A tyrosine flanked by leucines and arginines marks the binding site on YpoP, a protein from Bacillaceae. Binding was judged here solely from computed structures, so neither the contacts nor the outcomes were measured.

Target sequence: MKQRQIAEVEKLLRTVYRKLRQEIHLIIGSEVSLNEFMVLKYLFLTGRAKASDLSKELKVSASHITSVTDSLVKKGLIMRQRSDQDRRIVEMVLTDSGRLLVQNLEEKKSAYFQSKFSHFSEQELSDFIRLFQKLNE

Starting minibinder, 75 residues: QSLMQLLGDAFVALFRIAVLLDLAAGDDEEDEFEAEEEAEAAADGDGTPEARRQFKISQQEFLGQDMKESLLKMQ

That tyrosine, target Tyr17, met helices 1 and 3 of the binder. The same helices covered a hydrophobic surface that included target Phe113, Phe117, Phe128 and Phe132, while acidic binder residues faced target Arg14, Arg18, Arg21, Lys41 and Lys109. Each variant carried mutations in the binder and was compared with the parent sequence, meaning the best design up to that point.

## Variant 1

The pair p.Glu34Lys + p.Asp66His was computed to be unfavorable. Binder Glu34 had formed a salt bridge with target Arg18, and binder Asp66 with target Lys41 and Lys109. The variant could not be placed reliably on the target. Lost charge pairing was a plausible cause, although neither mutation was isolated.

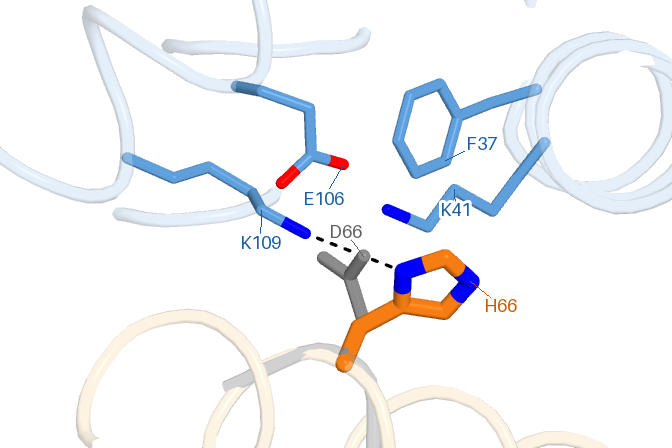
The site of p.Asp66His, with the old side chain gray, the new one orange, and target Phe37, Lys41, Glu106 and Lys109 blue. Each close-up shows one of several predicted models, with close polar atoms joined by dashes; a bond that most other predictions lack is treated as absent in the text.

## Variant 2

Combining p.Asp66His + p.Met74Phe gave a predicted loss. It removed the same carboxylate and replaced a flexible methionine, which had rested against target Phe113 and Gln114, with a rigid ring. The modelled complex was too uncertain to reveal new contacts.

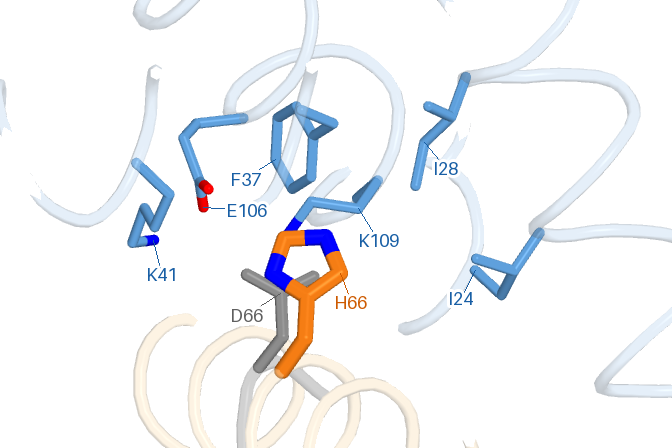
Binder p.Asp66His with target residues including Phe37, Lys41 and Lys109.

## Variant 3

With p.Gln60Ala, the design scored far above the parent sequence and replaced it. In helix 3, the glutamine had hydrogen-bonded to target Tyr17 and packed against it, whereas alanine kept only the packing. Helix 1 contacts also shifted: binder Phe11 and Leu14 reached target Phe128, while binder Val19 and Asp22 left the tyrosine. The smaller side chain may have relieved crowding, a benefit worth more than the hydrogen bond.

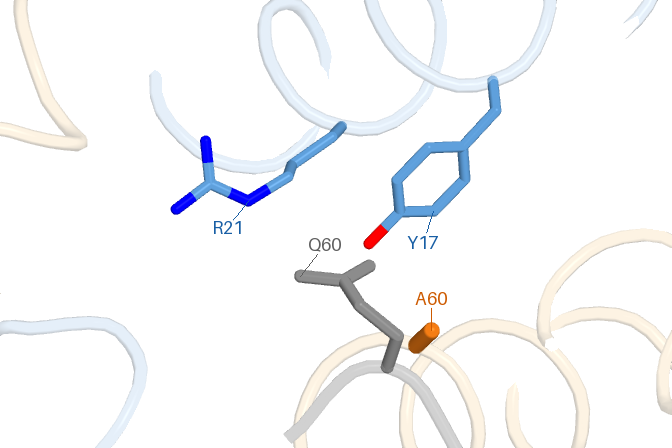
Binder p.Gln60Ala beside target Tyr17 and Arg21.

## Variant 4

The predicted effect of p.Ala13Leu was neutral, and it was not kept. Alanine in helix 1 had touched target Phe132, and leucine reached target Asn136 as well, without evident benefit.

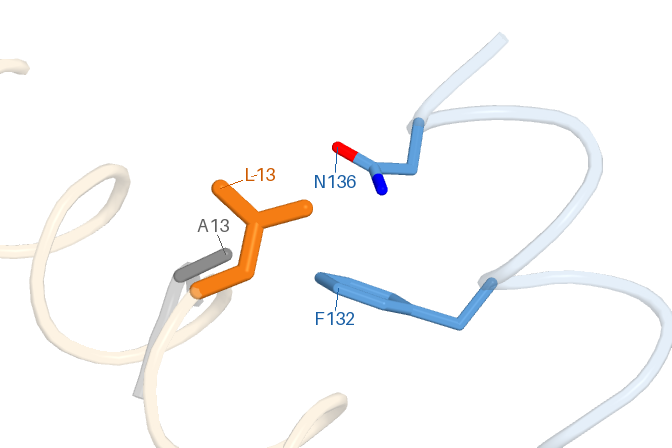
Binder p.Ala13Leu beside target Phe132 and Asn136.

## Variant 5

The mutation p.Ser70Thr scored level with the parent sequence, which stayed in place. Threonine preserved serine's contact with target Phe113 and added target Ser110, suggesting room for an extra methyl group but little need for one.

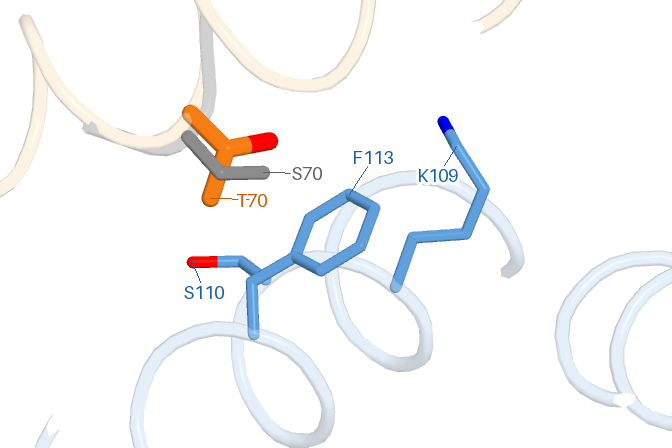
Target Lys109, Ser110 and Phe113 around binder p.Ser70Thr.

## Variant 6

A design carrying p.Leu21His was less likely to bind, by the model. Both side chains lay against target Glu10 and Arg14, so their partners did not explain the difference. Leucine may have suited the aliphatic stems of these charged residues better than a polar ring did.

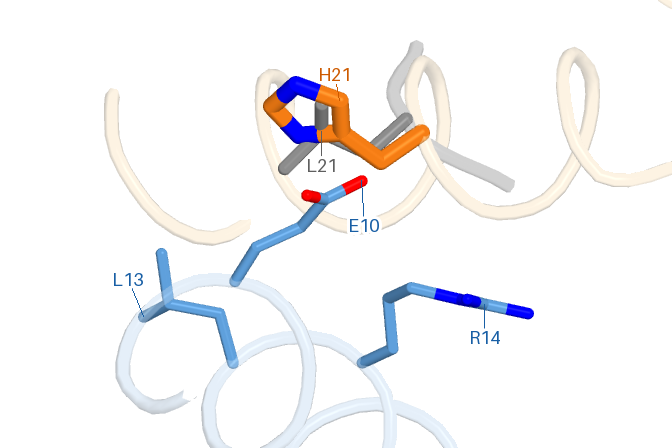
Binder p.Leu21His with target Glu10, Leu13 and Arg14.

## Variant 7

Together, p.Glu29Gln + p.Ala41Gly left the prediction essentially unchanged and were dropped. The backbone of binder Glu29, in a loop, had hydrogen-bonded to target Arg18, but glutamine found no lasting partner. Binder position 41 only grazed target His64 with either residue. New hydrogen bonds from binder Glu40 to target Ser33 and Asn35 may have compensated.

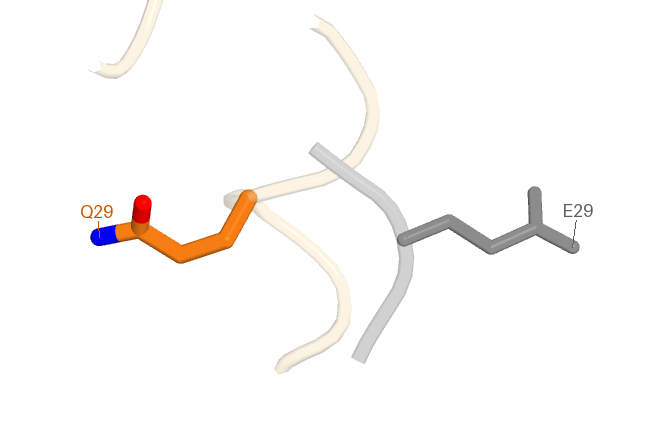
Binder p.Glu29Gln, with the old binder laid onto the new pose and no target residue near enough to draw.

## Variant 8

Introducing p.Asp46Tyr was computed to be neutral, so aspartate remained. This loop residue had only brushed target Ser61 and Ser63, and tyrosine made no consistent contact. Apparently there was little to lose.

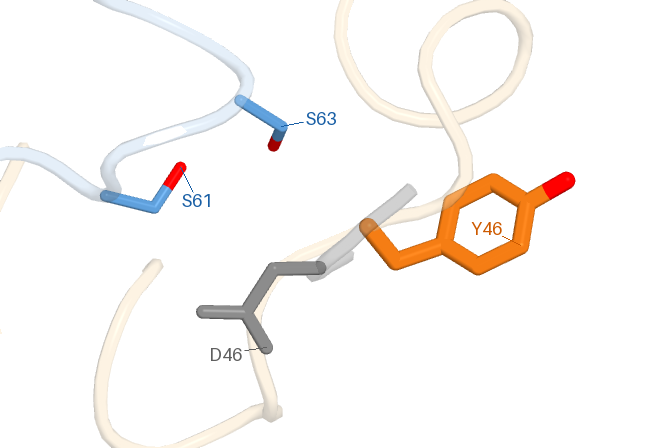
Binder p.Asp46Tyr with target Ser61 and Ser63.

## Variant 9

For p.Ala18Val + p.Asp66Asn, the predicted effect was negative. Valine extended alanine's contact with target Tyr17 to Leu13 and Arg14, while binder Leu21 lost its packing against target Glu10 and Arg14. Asparagine offered target Lys41 and Lys109 hydrogen bonds in place of salt bridges. Crowding in helix 1, the missing charge or both could have been responsible.

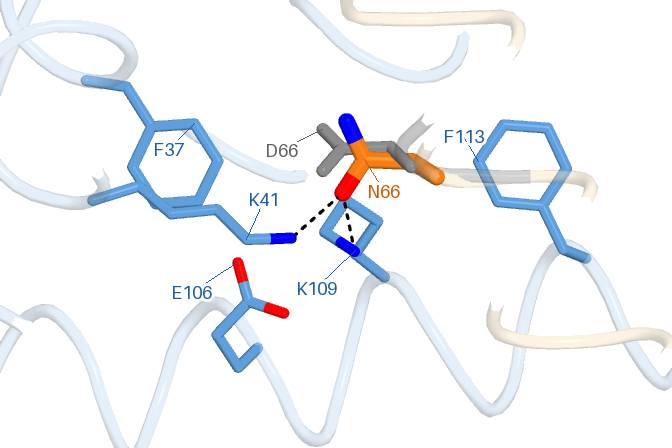
Binder p.Asp66Asn among target Phe37, Lys41, Glu106, Lys109 and Phe113.

## Variant 10

Neither a predicted gain nor a loss followed p.Met67Ile, and methionine was retained. It had spanned target Phe113 and Phe117, whereas the shorter, branched isoleucine met only Phe113. Either hydrophobic side chain seemed adequate.

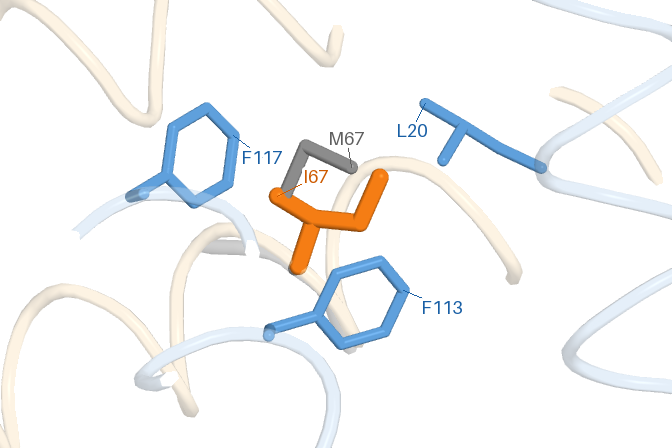
Binder p.Met67Ile with target Leu20, Phe113 and Phe117.

## Variant 11

The charge reversal p.Asp66Lys scored below the parent sequence. Aspartate had bridged target Lys41 and Lys109 despite lying near the like charge of target Glu106. Lysine paired with that glutamate but put a positive charge beside target Lys41, which also lost its salt bridge to binder Glu69. Made alone, this mutation suggested that satisfying the target's lysines mattered more than satisfying its glutamate.

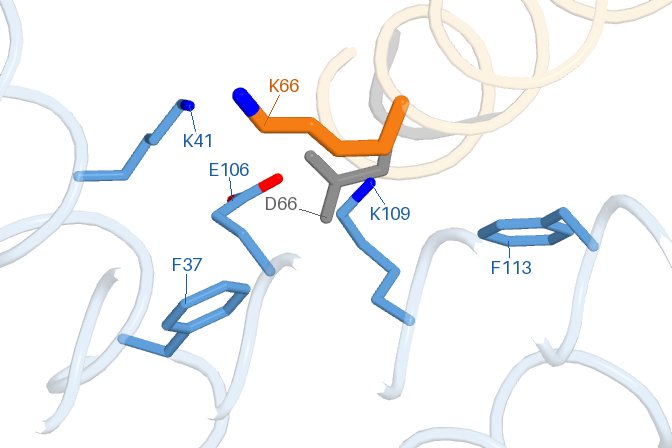
Target Phe37, Lys41, Glu106, Lys109 and Phe113 around binder p.Asp66Lys.

## Variant 12

The pair p.Phe33Glu + p.Ser58Pro produced a large predicted loss. Binder Phe33 in helix 2 had covered target Gln22, His25 and Leu26, and binder Ser58 had hydrogen-bonded to the backbone of target Leu58. No dependable arrangement emerged for the variant. Glutamate removed an aromatic surface, and proline, which lacks an amide hydrogen, may have distorted helix 3, but their effects could not be separated.

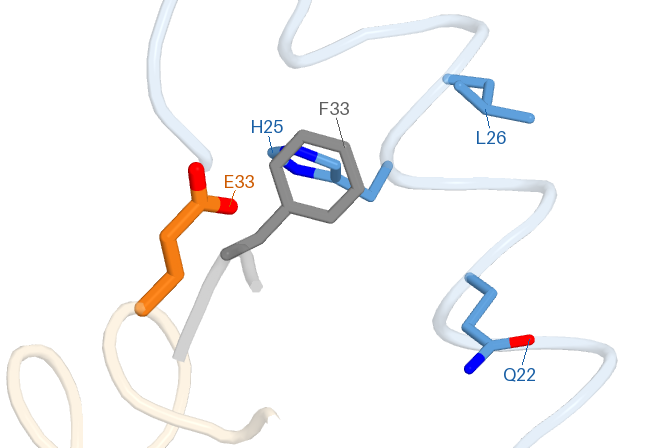
Binder p.Phe33Glu with target Gln22, His25 and Leu26.

## Variant 13

With p.Phe11Tyr + p.Leu71Tyr, the design was far less likely to bind, by the model. Binder position 11 kept target Phe117 but exchanged Phe128 for Phe113. Binder Leu71 had also packed against target Phe117, whereas its replacement merely skimmed Phe113. This hydrophobic patch probably accommodated the added hydroxyls or bulk poorly, though either mutation could have dominated.

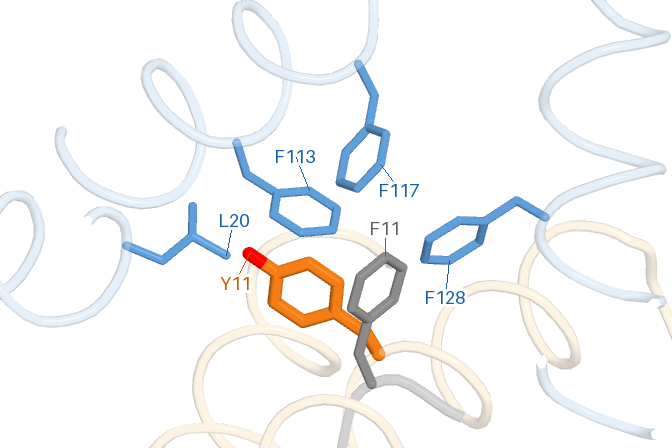
Binder p.Phe11Tyr among target Leu20, Phe113, Phe117 and Phe128.

## Variant 14

The combination p.Leu6Arg + p.Leu14Phe was computed to be favorable, and both mutations entered the parent sequence. Arginine lay against target Ile129, as leucine had. At binder position 14, phenylalanine kept target Leu13 and Phe132, gave up Phe128, and added Val16 and Tyr17. The ring may have filled this space more fully, but neither mutation was tested alone.

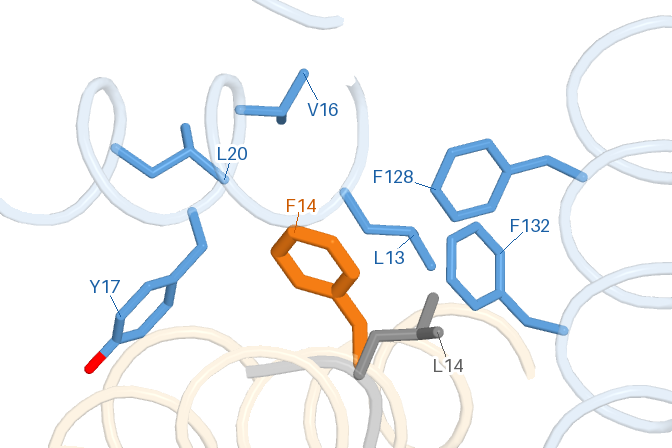
Binder p.Leu14Phe with target residues including Leu13, Val16, Tyr17 and Phe132.

## Variant 15

The conservative p.Asp66Glu scored about the same as the parent sequence and was not adopted. Glutamate preserved the salt bridges to target Lys41 and Lys109, adding packing and a backbone hydrogen bond with the latter. Charge seemed more important here than length, consistent with the predicted losses of the histidine, asparagine and lysine variants.

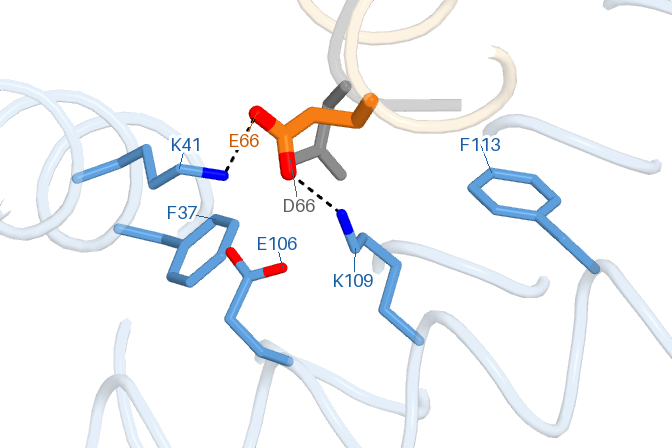
Binder p.Asp66Glu among target Phe37, Lys41, Glu106, Lys109 and Phe113.

## Variant 16

The mutation p.Phe55Arg brought a predicted gain and was carried forward. In helix 3, phenylalanine had packed against target Asn35, Val60 and His64, yet arginine made only glancing contact with Asn35 and Val60. These local contacts did not explain the gain. A wider adjustment may have contributed, since binder Asp31 and Glu34 engaged target His25, although binder Phe33 lost target Gln22 and Leu26.

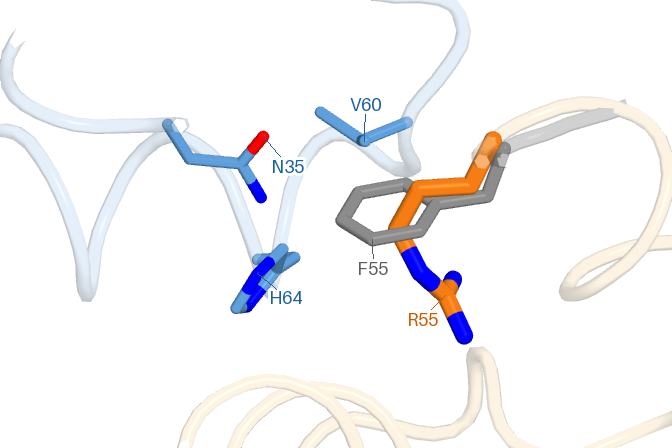
Binder p.Phe55Arg with target Asn35, Val60 and His64.

## Variant 17

Repeated in the updated parent sequence, p.Ala13Leu was computed to be neutral and was left out. Alanine now touched target Asn136, and leucine added target Phe132. As before, broader contact brought no predicted advantage.

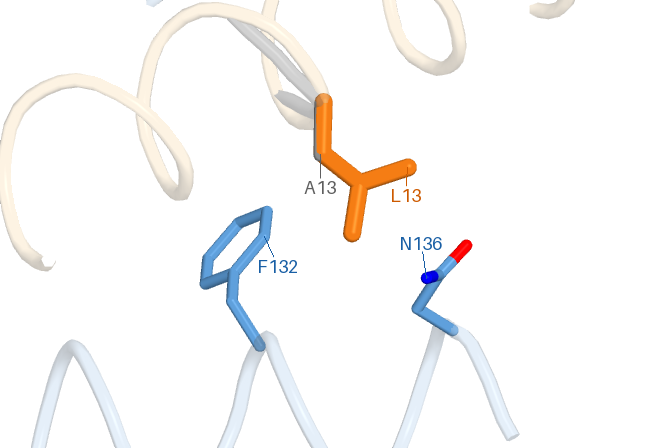
Target Phe132 and Asn136 beside binder p.Ala13Leu.

## What the predictions favored

The best design carried p.Leu6Arg + p.Leu14Phe + p.Phe55Arg + p.Gln60Ala. It scored far above the start, and its interface was predicted with confidence.

Final sequence: QSLMQRLGDAFVAFFRIAVLLDLAAGDDEEDEFEAEEEAEAAADGDGTPEARRQRKISQAEFLGQDMKESLLKMQ

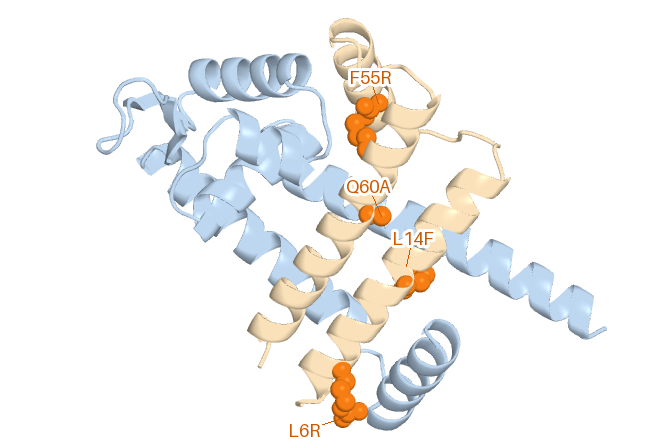
The final complex, with the target pale blue, the binder pale orange and side chains that differ from the start as orange spheres.

The predictions favored a hydrophobic center, with binder Leu7, Phe11, Phe14, Met67 and Leu71 against the target's phenylalanines and a small alanine at binder position 60 beside target Tyr17. Around it, they favored an acid at binder position 66 for target Lys41 and Lys109, leucine over histidine at position 21, and arginine over phenylalanine at position 55. Extra bulk at binder positions 13, 46 and 70 offered no advantage.

They disfavored a positive charge at binder position 66. On the less specific evidence of paired mutations, they also argued against neutralizing that position, placing tyrosines at positions 11 and 71, and combining glutamate at position 33 with a helical proline at position 58.